# Building an antibody interface around a loop tryptophan

A tryptophan sits in a loop of a Rhizobium LuxR C-terminal-related transcriptional regulator, with a lysine and an arginine close by. Our antibody Fv is modelled against this site. All structures and outcomes here are computed predictions, not measurements, and real binding may differ.

Target: MSAEVWTKKDFDELLRMWIDGKTTVQIAEELGRTPRAVSTKGSRLGLFSLTQQELAEPGVAVRTCLNPVNPHPFVSAGKWNRTCITCKQTQIFQAA

Starting design: VH: QVQLQQSGPGLVKPSGTLSLTCAVSGASSLEYYGWSWVRQSPGRGLEWIGGIFEDGDSDYSPSLKSRVTMSVDQPKNQFSLHLTSVTAADTAVYYCARLDLGFDYWGQGTLVTVSS VL: DIQLTQSPSSLSVSVGDRVTITCRASQAVYNALAWYQQKPGKAPKLLLYAADNLESGVPSRFSGSGSGTDFTLTISSLQPEDFATYYCQHSRNGIFFGGGTKVEIK

This is the structural model for those sequences.
Amino acid sequence: MSAEVWTKKDFDELLRMWIDGKTTVQIAEELGRTPRAVSTKGSRLGLFSLTQQELAEPGVAVRTCLNPVNPHPFVSAGKWNRTCITCKQTQIFQAA
Amino acid sequence: QVQLQQSGPGLVKPSGTLSLTCAVSGASSLEYYGWSWVRQSPGRGLEWIGGIFEDGDSDYSPSLKSRVTMSVDQPKNQFSLHLTSVTAADTAVYYCARLDLGFDYWGQGTLVTVSS
Amino acid sequence: DIQLTQSPSSLSVSVGDRVTITCRASQAVYNALAWYQQKPGKAPKLLLYAADNLESGVPSRFSGSGSGTDFTLTISSLQPEDFATYYCQHSRNGIFFGGGTKVEIK
């Protein structure tokens, strides 16, 4: 069971392999992680709430959400999308 | 509260350069968001011109890309639009706007008329 | 480029009516669609983002629905202040606005 830190490269590979149709078990084998770790990270990215067709669209990538208290990776729809929906809904500094 | 205040001339001669500046108040910096210019022709819809991040990374509408530059002045919390070789077709109301999940803050608008 | 087509281009309606405006994208945009209200002489005002998320301070009579290419803005019971032009906008791959829907008094 790996508790190792996930890098940007790891998240990019997770996204790529998921788009290619690999299962969480197959992705875990390639990344040297457990299937549970892959499932947990995929869920936190918002990966599983989108179809593979949606994820394959141009401009989709793992980006860093602009929550200054908790910057975190998320699946972003494009270059101009720098805040995940959850954080936008809870961020007080945006609604002056 | 975040506010966007536009400045710049409202009359530009054909073949000249349209230049507008947007000053941002109520925020400590331009970080975190995209900063855009959007225009609207009288009686027509909205057209995105381009956007810029605080570090100068920018992108422009394909139809305008050859005539547009944008810049950012981080110390002054300002960003600017330059549109060259203007014609009557560039007569429009120009807005600056902040891009988050949508354009959530807009400047007051500047009518720019291209006329001799 | 992903084109947005709004329909209808205009509506004549009465206070209290349920209003439905559609926005069709030429390609899937999913989470990257927003709706705006604009009154004459004013800048657009963000109503909804990511298709169905209400912007802070926007009345609950406004709602959004749809996925993929077909999106809808609904005003459940039109109020006098809702006579305006409405625009959809996506930011998936580039940034484009719909042509607008003018909602005017009957």
């Amino acid at each position: 069971m790996s508790a190792e830190v996930w890098t940007k490269k790891d998240f990019d590979e997770l996204l790529r392999m998921w788009i290619d149709g690999k299962t969480t078990v197959q992705i875990a084998e390639e990344l040297g992680r457990t299937p549970r770790a892959v499932s947990t990270k995929g869920s936190r990215l918002g990966l599983f709430s989108l179809t593979q067709q949606e994820l394959a669209e141009p401009g989709v990538a793992v980006r860093t959400c602009l929550n200054p208290v908790n910057p975190h990776p998320f699946v972003s729809a494009g270059k101009w999308n720098r805040t995940c929906i959850t954080c936008k809904q809870t961020q007080i500094f945006q609604a002056a | 509260q975040v506010q966007l205040q536009q400045s710049g001339p409202g009359l530009v001669k054909p073949s000249g350069t349209l230049s507008l500046t947007c000053a941002v108040s109520g925020a400590s910096s331009l970080e975190y968001y995209g900063w855009s210019w959007v225009r609207q022709s009288p009686g027509r819809g909205l057209e995105w011109i381009g956007g810029i991040f605080e570090d100068g990374d920018s992108d422009y509408s394909p139809s305008l890309k050859s005539r547009v530059t944008m810049s950012v002045d981080q110390p002054k919390n300002q960003f600017s639009l330059h549109l060259t070789s203007v014609t009557a077709a560039d007569t429009a109301v120009y807005y600056c706007a902040r891009l988050d999940l949508g354009f959530d803050y807009w400047g007051q608008g500047t009518l720019v008329t291209v006329s001799s | 480029d992903i084109q947005l087509t709004q329909s209808p281009s205009s509506l004549s309606v009465s206070v209290g009516d349920r209003v439905t405006i559609t926005c069709r994208a030429s390609q899937a945009v999913y989470n990257a669609l927003a709706w705006y209200q604009q009154k004459p002489g004013k800048a657009p005002k963000l109503l909804l983002y990511a298709a169905d998320n209400l912007e802070s301070g926007v009345p609950s009579r406004f709602s959004g629905s749809g996925s993929g290419t077909d999106f809808t803005l609904t005003i459940s019971s039109l109020q006098p202040e809702d006579f305006a032009t409405y625009y959809c906008q996506h930011s998936r791959n580039g940034i484009f606005f719909g042509g607008g829907t003018k909602v005017e008094i009957k």

Binder residues carry HC (heavy chain) or LC (light chain), and all others belong to the target. Numbering is sequential along each chain. Each mutant is built from and compared with the working design, the best so far.

## HC F53W and HC L101Y

Do larger aromatics suit CDR-H2 and CDR-H3?

Result: The pair is predicted to be very harmful. Beforehand, HC F53 rests against K79, W80 and R82, and HC L101 against I85 and K88. The mutant cannot be placed reliably, leaving the cause open.

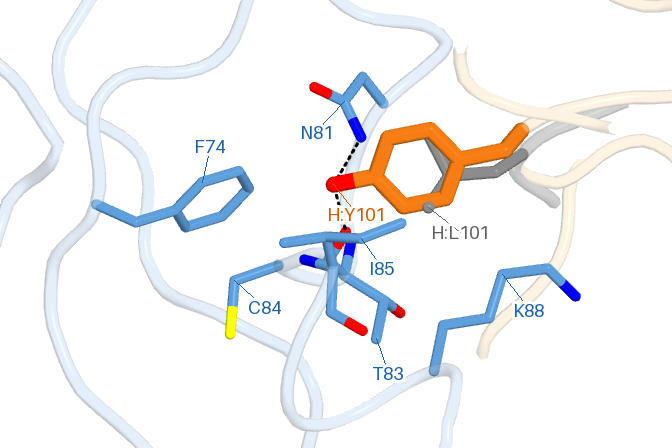
HC L101Y near target T83, I85 and K88, with the old side chain gray, the new one orange and target residues blue. Here and below, any dashes link polar atoms that lie close in one sampled model; the text counts only contacts that most of the models share.

## HC Y33F and HC L101Y

What if that tyrosine accompanies hydroxyl removal in CDR-H1?

Result: Predicted binding is tighter, and this becomes the working design. HC Y101 keeps leucine's contacts, reaches N81 and hydrogen-bonds to the T83 backbone. That may outweigh losses including HC Y33's contact with F93 and LC E55's salt bridge to K88, though neither mutation is tested alone.

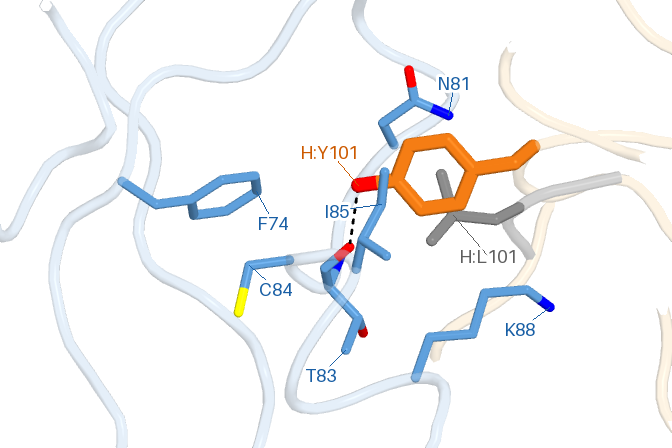
HC L101Y beside target N81, T83, I85 and K88.

## LC R92M

Can methionine replace arginine in CDR-L3?

Result: The swap is predicted to be harmless, but is not kept. Methionine retains contact with E57 and trades a hydrogen bond to the E54 backbone for contact with V60, apparently an even exchange.

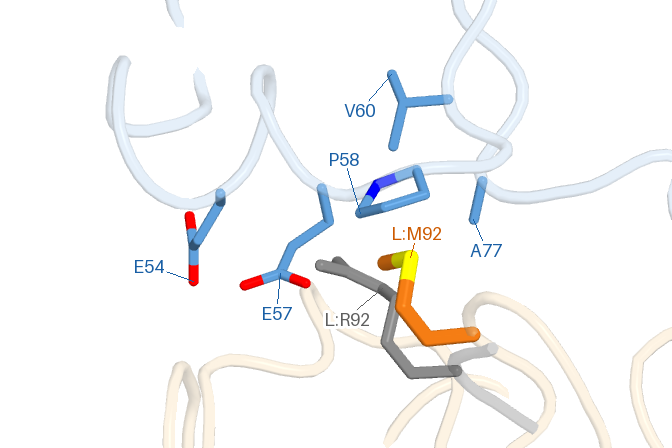
LC R92M near target E54, E57 and V60.

## HC D100V, LC Y49E and LC R92F

How do hydrophobic CDR3 residues and an acidic framework residue fare?

Result: Much weaker binding is predicted, with no dependable pose. Valine cannot form HC D100's salt bridge to K88, and glutamate removes the LC Y49 ring beside that lysine. Any of the mutations could contribute.

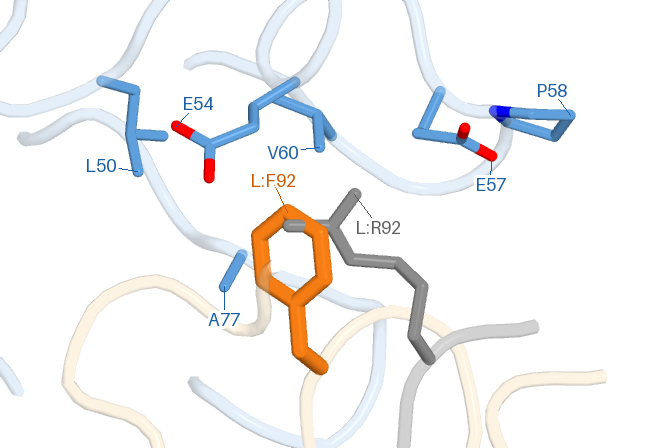
LC R92F near target E54, E57 and V60.

## HC F53T, HC E54D and HC Y101L

What do smaller side chains do in CDR-H2 and CDR-H3?

Result: This mutant is predicted to bind more weakly. HC T53 touches only W80, HC D54 loses the R82 salt bridge, and HC L101 lacks the bond to the T83 backbone. Reduced reach is a plausible explanation.

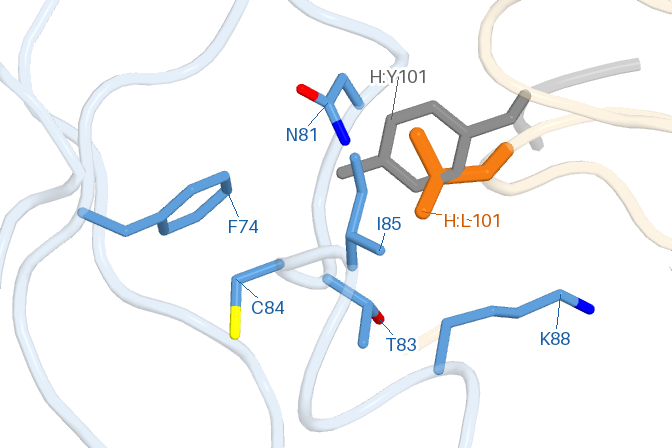
HC Y101L beside target N81, T83, I85 and K88.

## LC Y49S

Can serine stand in for a framework tyrosine?

Result: The mutation is predicted to be very harmful. LC Y49 lies against K88 and hydrogen-bonds to Q89, whereas the mutant has no reliable placement. Serine offers a hydroxyl too, but probably lacks the necessary surface and length.

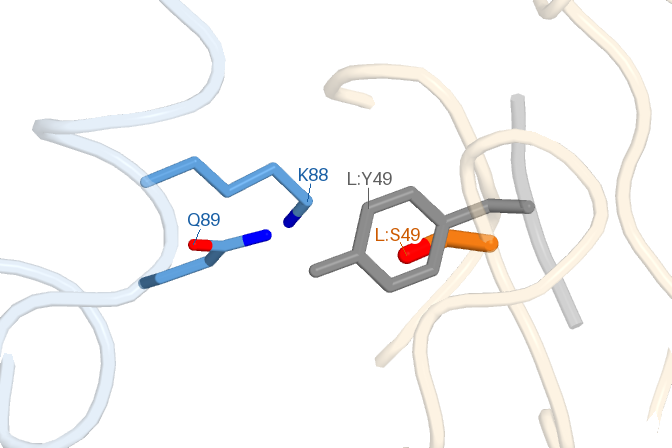
LC Y49S beside target K88 and Q89.

## HC S29G, HC L99Y and LC R92M

What happens when the CDR-L3 methionine joins changes in CDR-H1 and CDR-H3?

Result: Together they are predicted to be helpful, and all are carried forward. HC Y99 meets W80 as leucine did, LC M92 touches E57 and A77, and HC position 29 still has no lasting contact. Hydrogen bonds appear from HC D59 to W80, and from the HC F33 and HC S58 backbones to R82 and K79 respectively. The target loop may be better seated, but no single mutation can claim the credit.

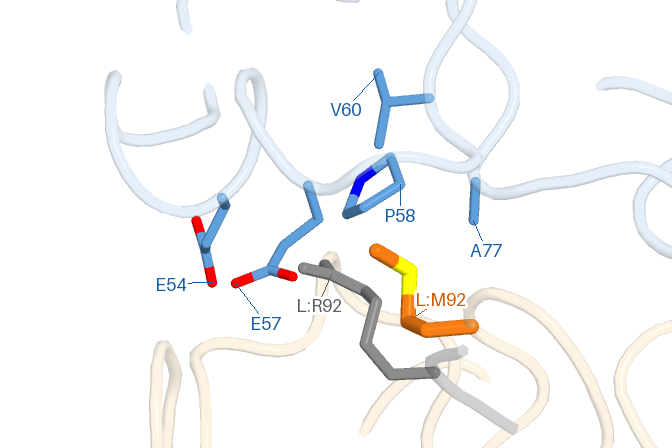
LC R92M near target E57 and A77.

## HC F33W, HC D57T and LC A28D

How about a larger CDR-H1 ring, with an acid removed from CDR-H2 and another added to CDR-L1?

Result: Predicted binding is far weaker, and no trustworthy pose emerges. Threonine cannot retain HC D57's salt bridge to K79. LC A28 sits beside E54 and E57, which might repel aspartate.

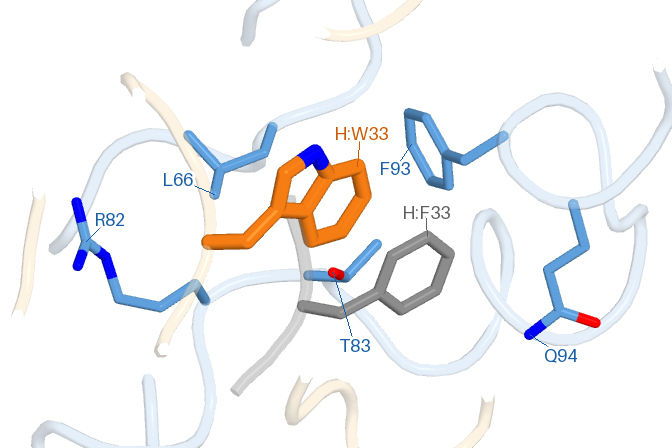
HC F33W near target L66, R82 and F93.

## LC Y30M

Does a flexible side chain suit this CDR-L1 position?

Result: Methionine is predicted to tighten binding and joins the working design. It gives up tyrosine's hydrogen bond to the V75 backbone, keeps L50, S76 and A77, and adds E54 and V60. It probably conforms better to this partly hydrophobic patch than a rigid ring does.

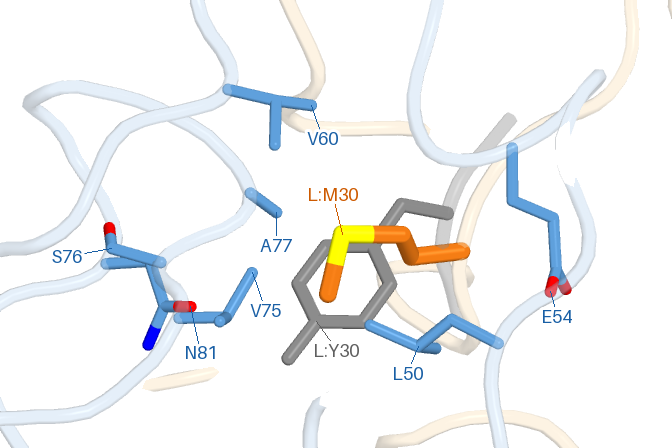
LC Y30M among target L50, E54, V60, S76 and A77.

## LC Q27M

What does another CDR-L1 methionine do?

Result: The change is predicted to be neutral, so glutamine stays. Both side chains lean against E57, suggesting that the amide adds little.

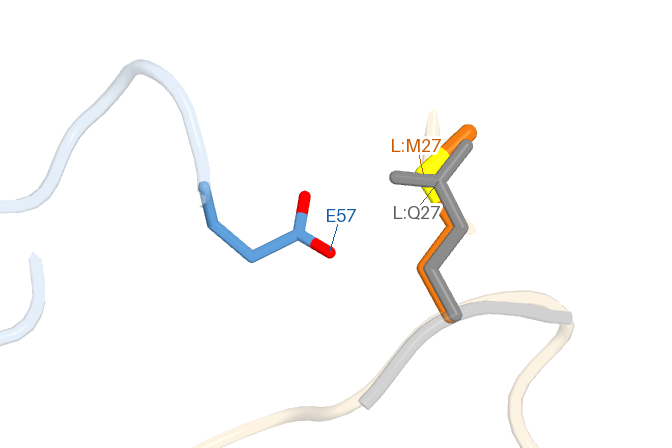
LC Q27M beside target E57.

## HC F53L and LC A28N

How do leucine in CDR-H2 and asparagine in CDR-L1 fare?

Result: The mutant is predicted to bind much more weakly. HC L53 keeps W80 and R82 but loses K79, while LC N28 keeps E54 but loses Q53. HC D59's hydrogen bond to W80 also disappears, suggesting a looser fit around the loop.

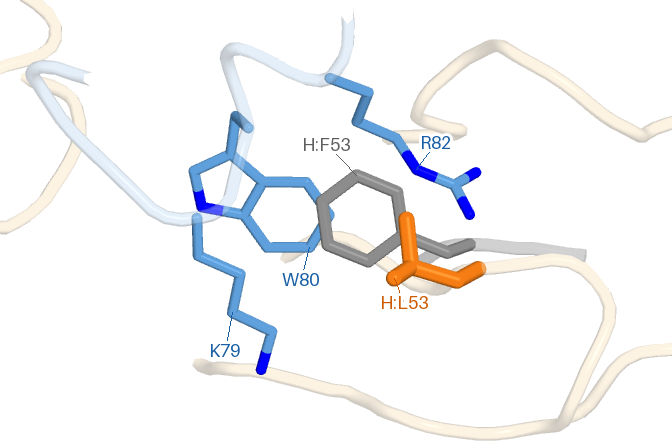
HC F53L beside target K79, W80 and R82.

## HC Y32W

Does enlarging this CDR-H1 ring matter?

Result: Tryptophan is predicted to be harmless, with no real gain, and is not adopted. It keeps tyrosine's contacts with P68 and F93 and adds L66, so extra contact need not improve a design.

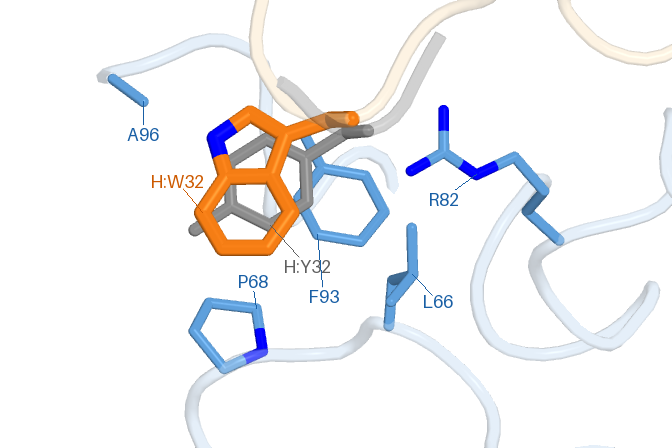
HC Y32W near target L66, P68 and F93.

## HC Y101R and LC I95V

What follows from adding charge to CDR-H3 and trimming CDR-L3?

Result: The combination is predicted to be strongly harmful. HC R101 still bonds to N81 and the T83 backbone, but loses contact with C84 and the bond to the I85 backbone. Its positive charge may also sit poorly beside K88. LC V95 still touches W80, though with a smaller side chain.

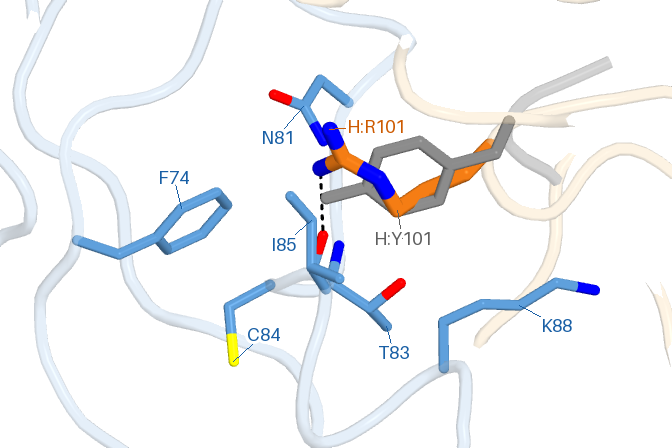
HC Y101R beside target N81, T83, C84, I85 and K88.

## HC E54W, HC S58E and LC M30Y

What if CDR-H2 gains a ring and moves an acid while CDR-L1 regains tyrosine?

Result: Binding is predicted to weaken sharply. HC W54 loses the R82 salt bridge, although HC D55 forms one instead. HC E58 keeps the backbone bond to K79. LC Y30 gives up E54 and V60, reversing an earlier gain and probably explaining part of the drop.

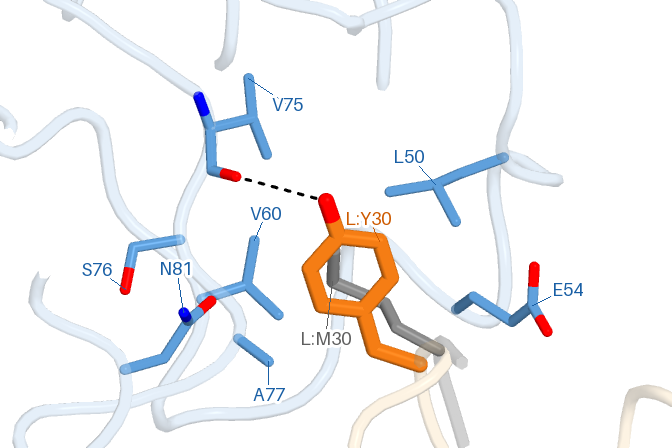
LC M30Y among target L50, V75, S76 and A77.

## HC D57G, HC D59N and LC Y49K

How does a more positive CDR-H2 and light-chain framework fare?

Result: These mutations are predicted to be very harmful, leaving no credible pose. They remove acids that engage K79 and W80, and replace the ring beside K88 with lysine. Poorer charge matching is plausible, although losing that ring might suffice, as LC Y49S suggests.

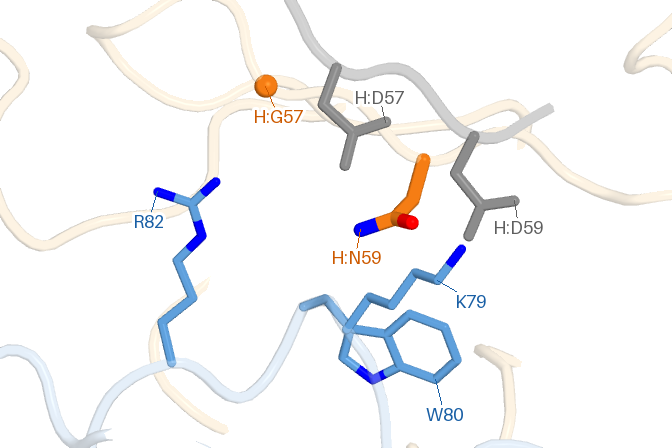
HC D59N and HC D57G near target K79, W80 and R82.

## HC I52F

Does phenylalanine suit this CDR-H2 position?

Result: Far weaker binding is predicted. Either residue only grazes W80, but in the mutant HC F33 and HC E54 lose their bonds to R82, and HC D59 no longer nestles against W80. The bulkier ring may displace its neighbours.

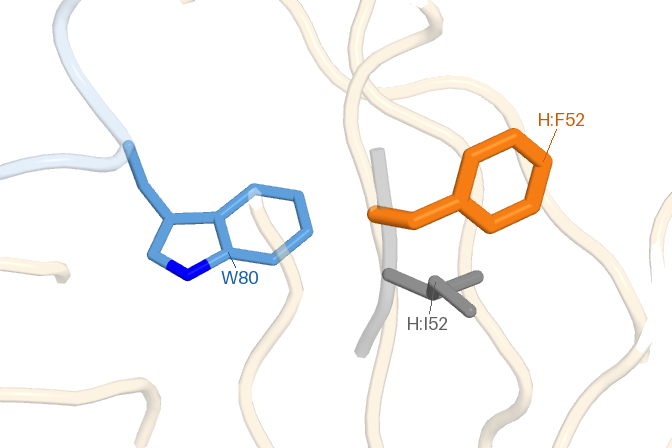
HC I52F near target W80.

## HC S58Y, HC Y99L and LC M30Y

What if a CDR-H2 tyrosine accompanies reversions in CDR-H3 and CDR-L1?

Result: The set is predicted to be highly harmful. HC Y58 retains the backbone bond to K79 and HC L99 still meets W80, but LC Y30 touches only L50. Hydrogen bonds from HC F33 to R82 and HC D59 to W80 vanish, so the damage may be spread across both chains.

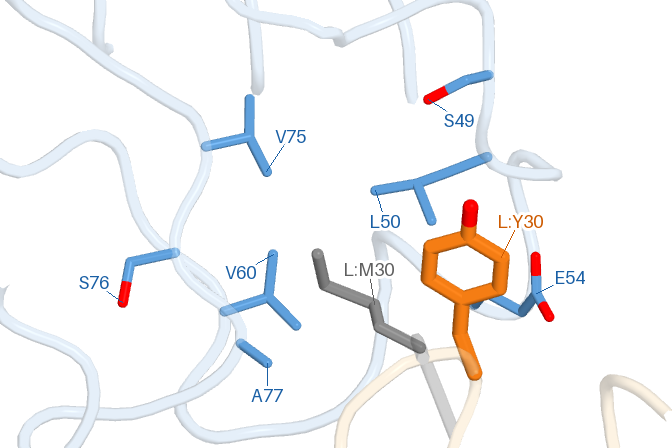
LC M30Y near target L50, E54, V60 and A77.

## What this target wants from a binder

The best design carries HC S29G, HC Y33F, HC L99Y, HC L101Y, LC Y30M and LC R92M, and is predicted to bind much more tightly than the start.

Final design: VH: QVQLQQSGPGLVKPSGTLSLTCAVSGASGLEYFGWSWVRQSPGRGLEWIGGIFEDGDSDYSPSLKSRVTMSVDQPKNQFSLHLTSVTAADTAVYYCARYDYGFDYWGQGTLVTVSS VL: DIQLTQSPSSLSVSVGDRVTITCRASQAVMNALAWYQQKPGKAPKLLLYAADNLESGVPSRFSGSGSGTDFTLTISSLQPEDFATYYCQHSMNGIFFGGGTKVEIK

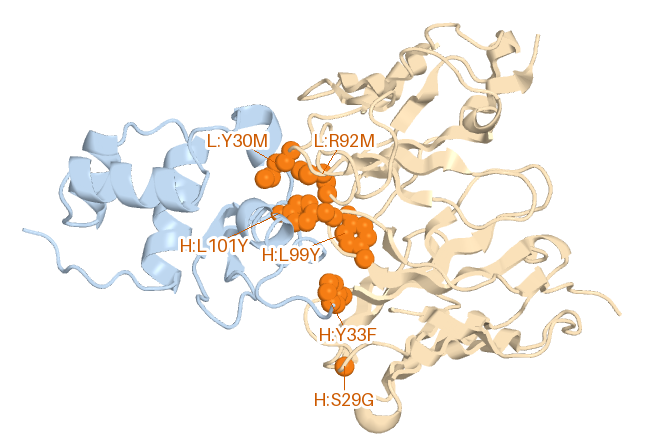
The final complex, with the target pale blue, the binder pale orange and side chains that differ from the start as orange spheres.

The predictions favor surrounding target W80 with aromatic and hydrophobic side chains: HC W48, HC F53, HC Y99 and LC I95. Acids complement the nearby positive charges, with HC E54 facing R82, HC D57 facing K79 and HC D100 facing K88, while HC D59 hydrogen-bonds to W80.

Along target T83 to Q89, they favor tyrosines at HC 101 and LC 49, which combine broad surfaces with hydrogen bonding. The patch around L50 and V60 prefers flexible methionine to tyrosine at LC 30. HC 32 and LC 27 tolerate the replacements tried.

The clearest changes to avoid are serine at LC 49 and phenylalanine at HC 52, each predicted to be very harmful alone. Replacing HC F53, removing interface acids or adding positive charge near K88 also looks unfavorable, though that evidence comes only from combined mutations.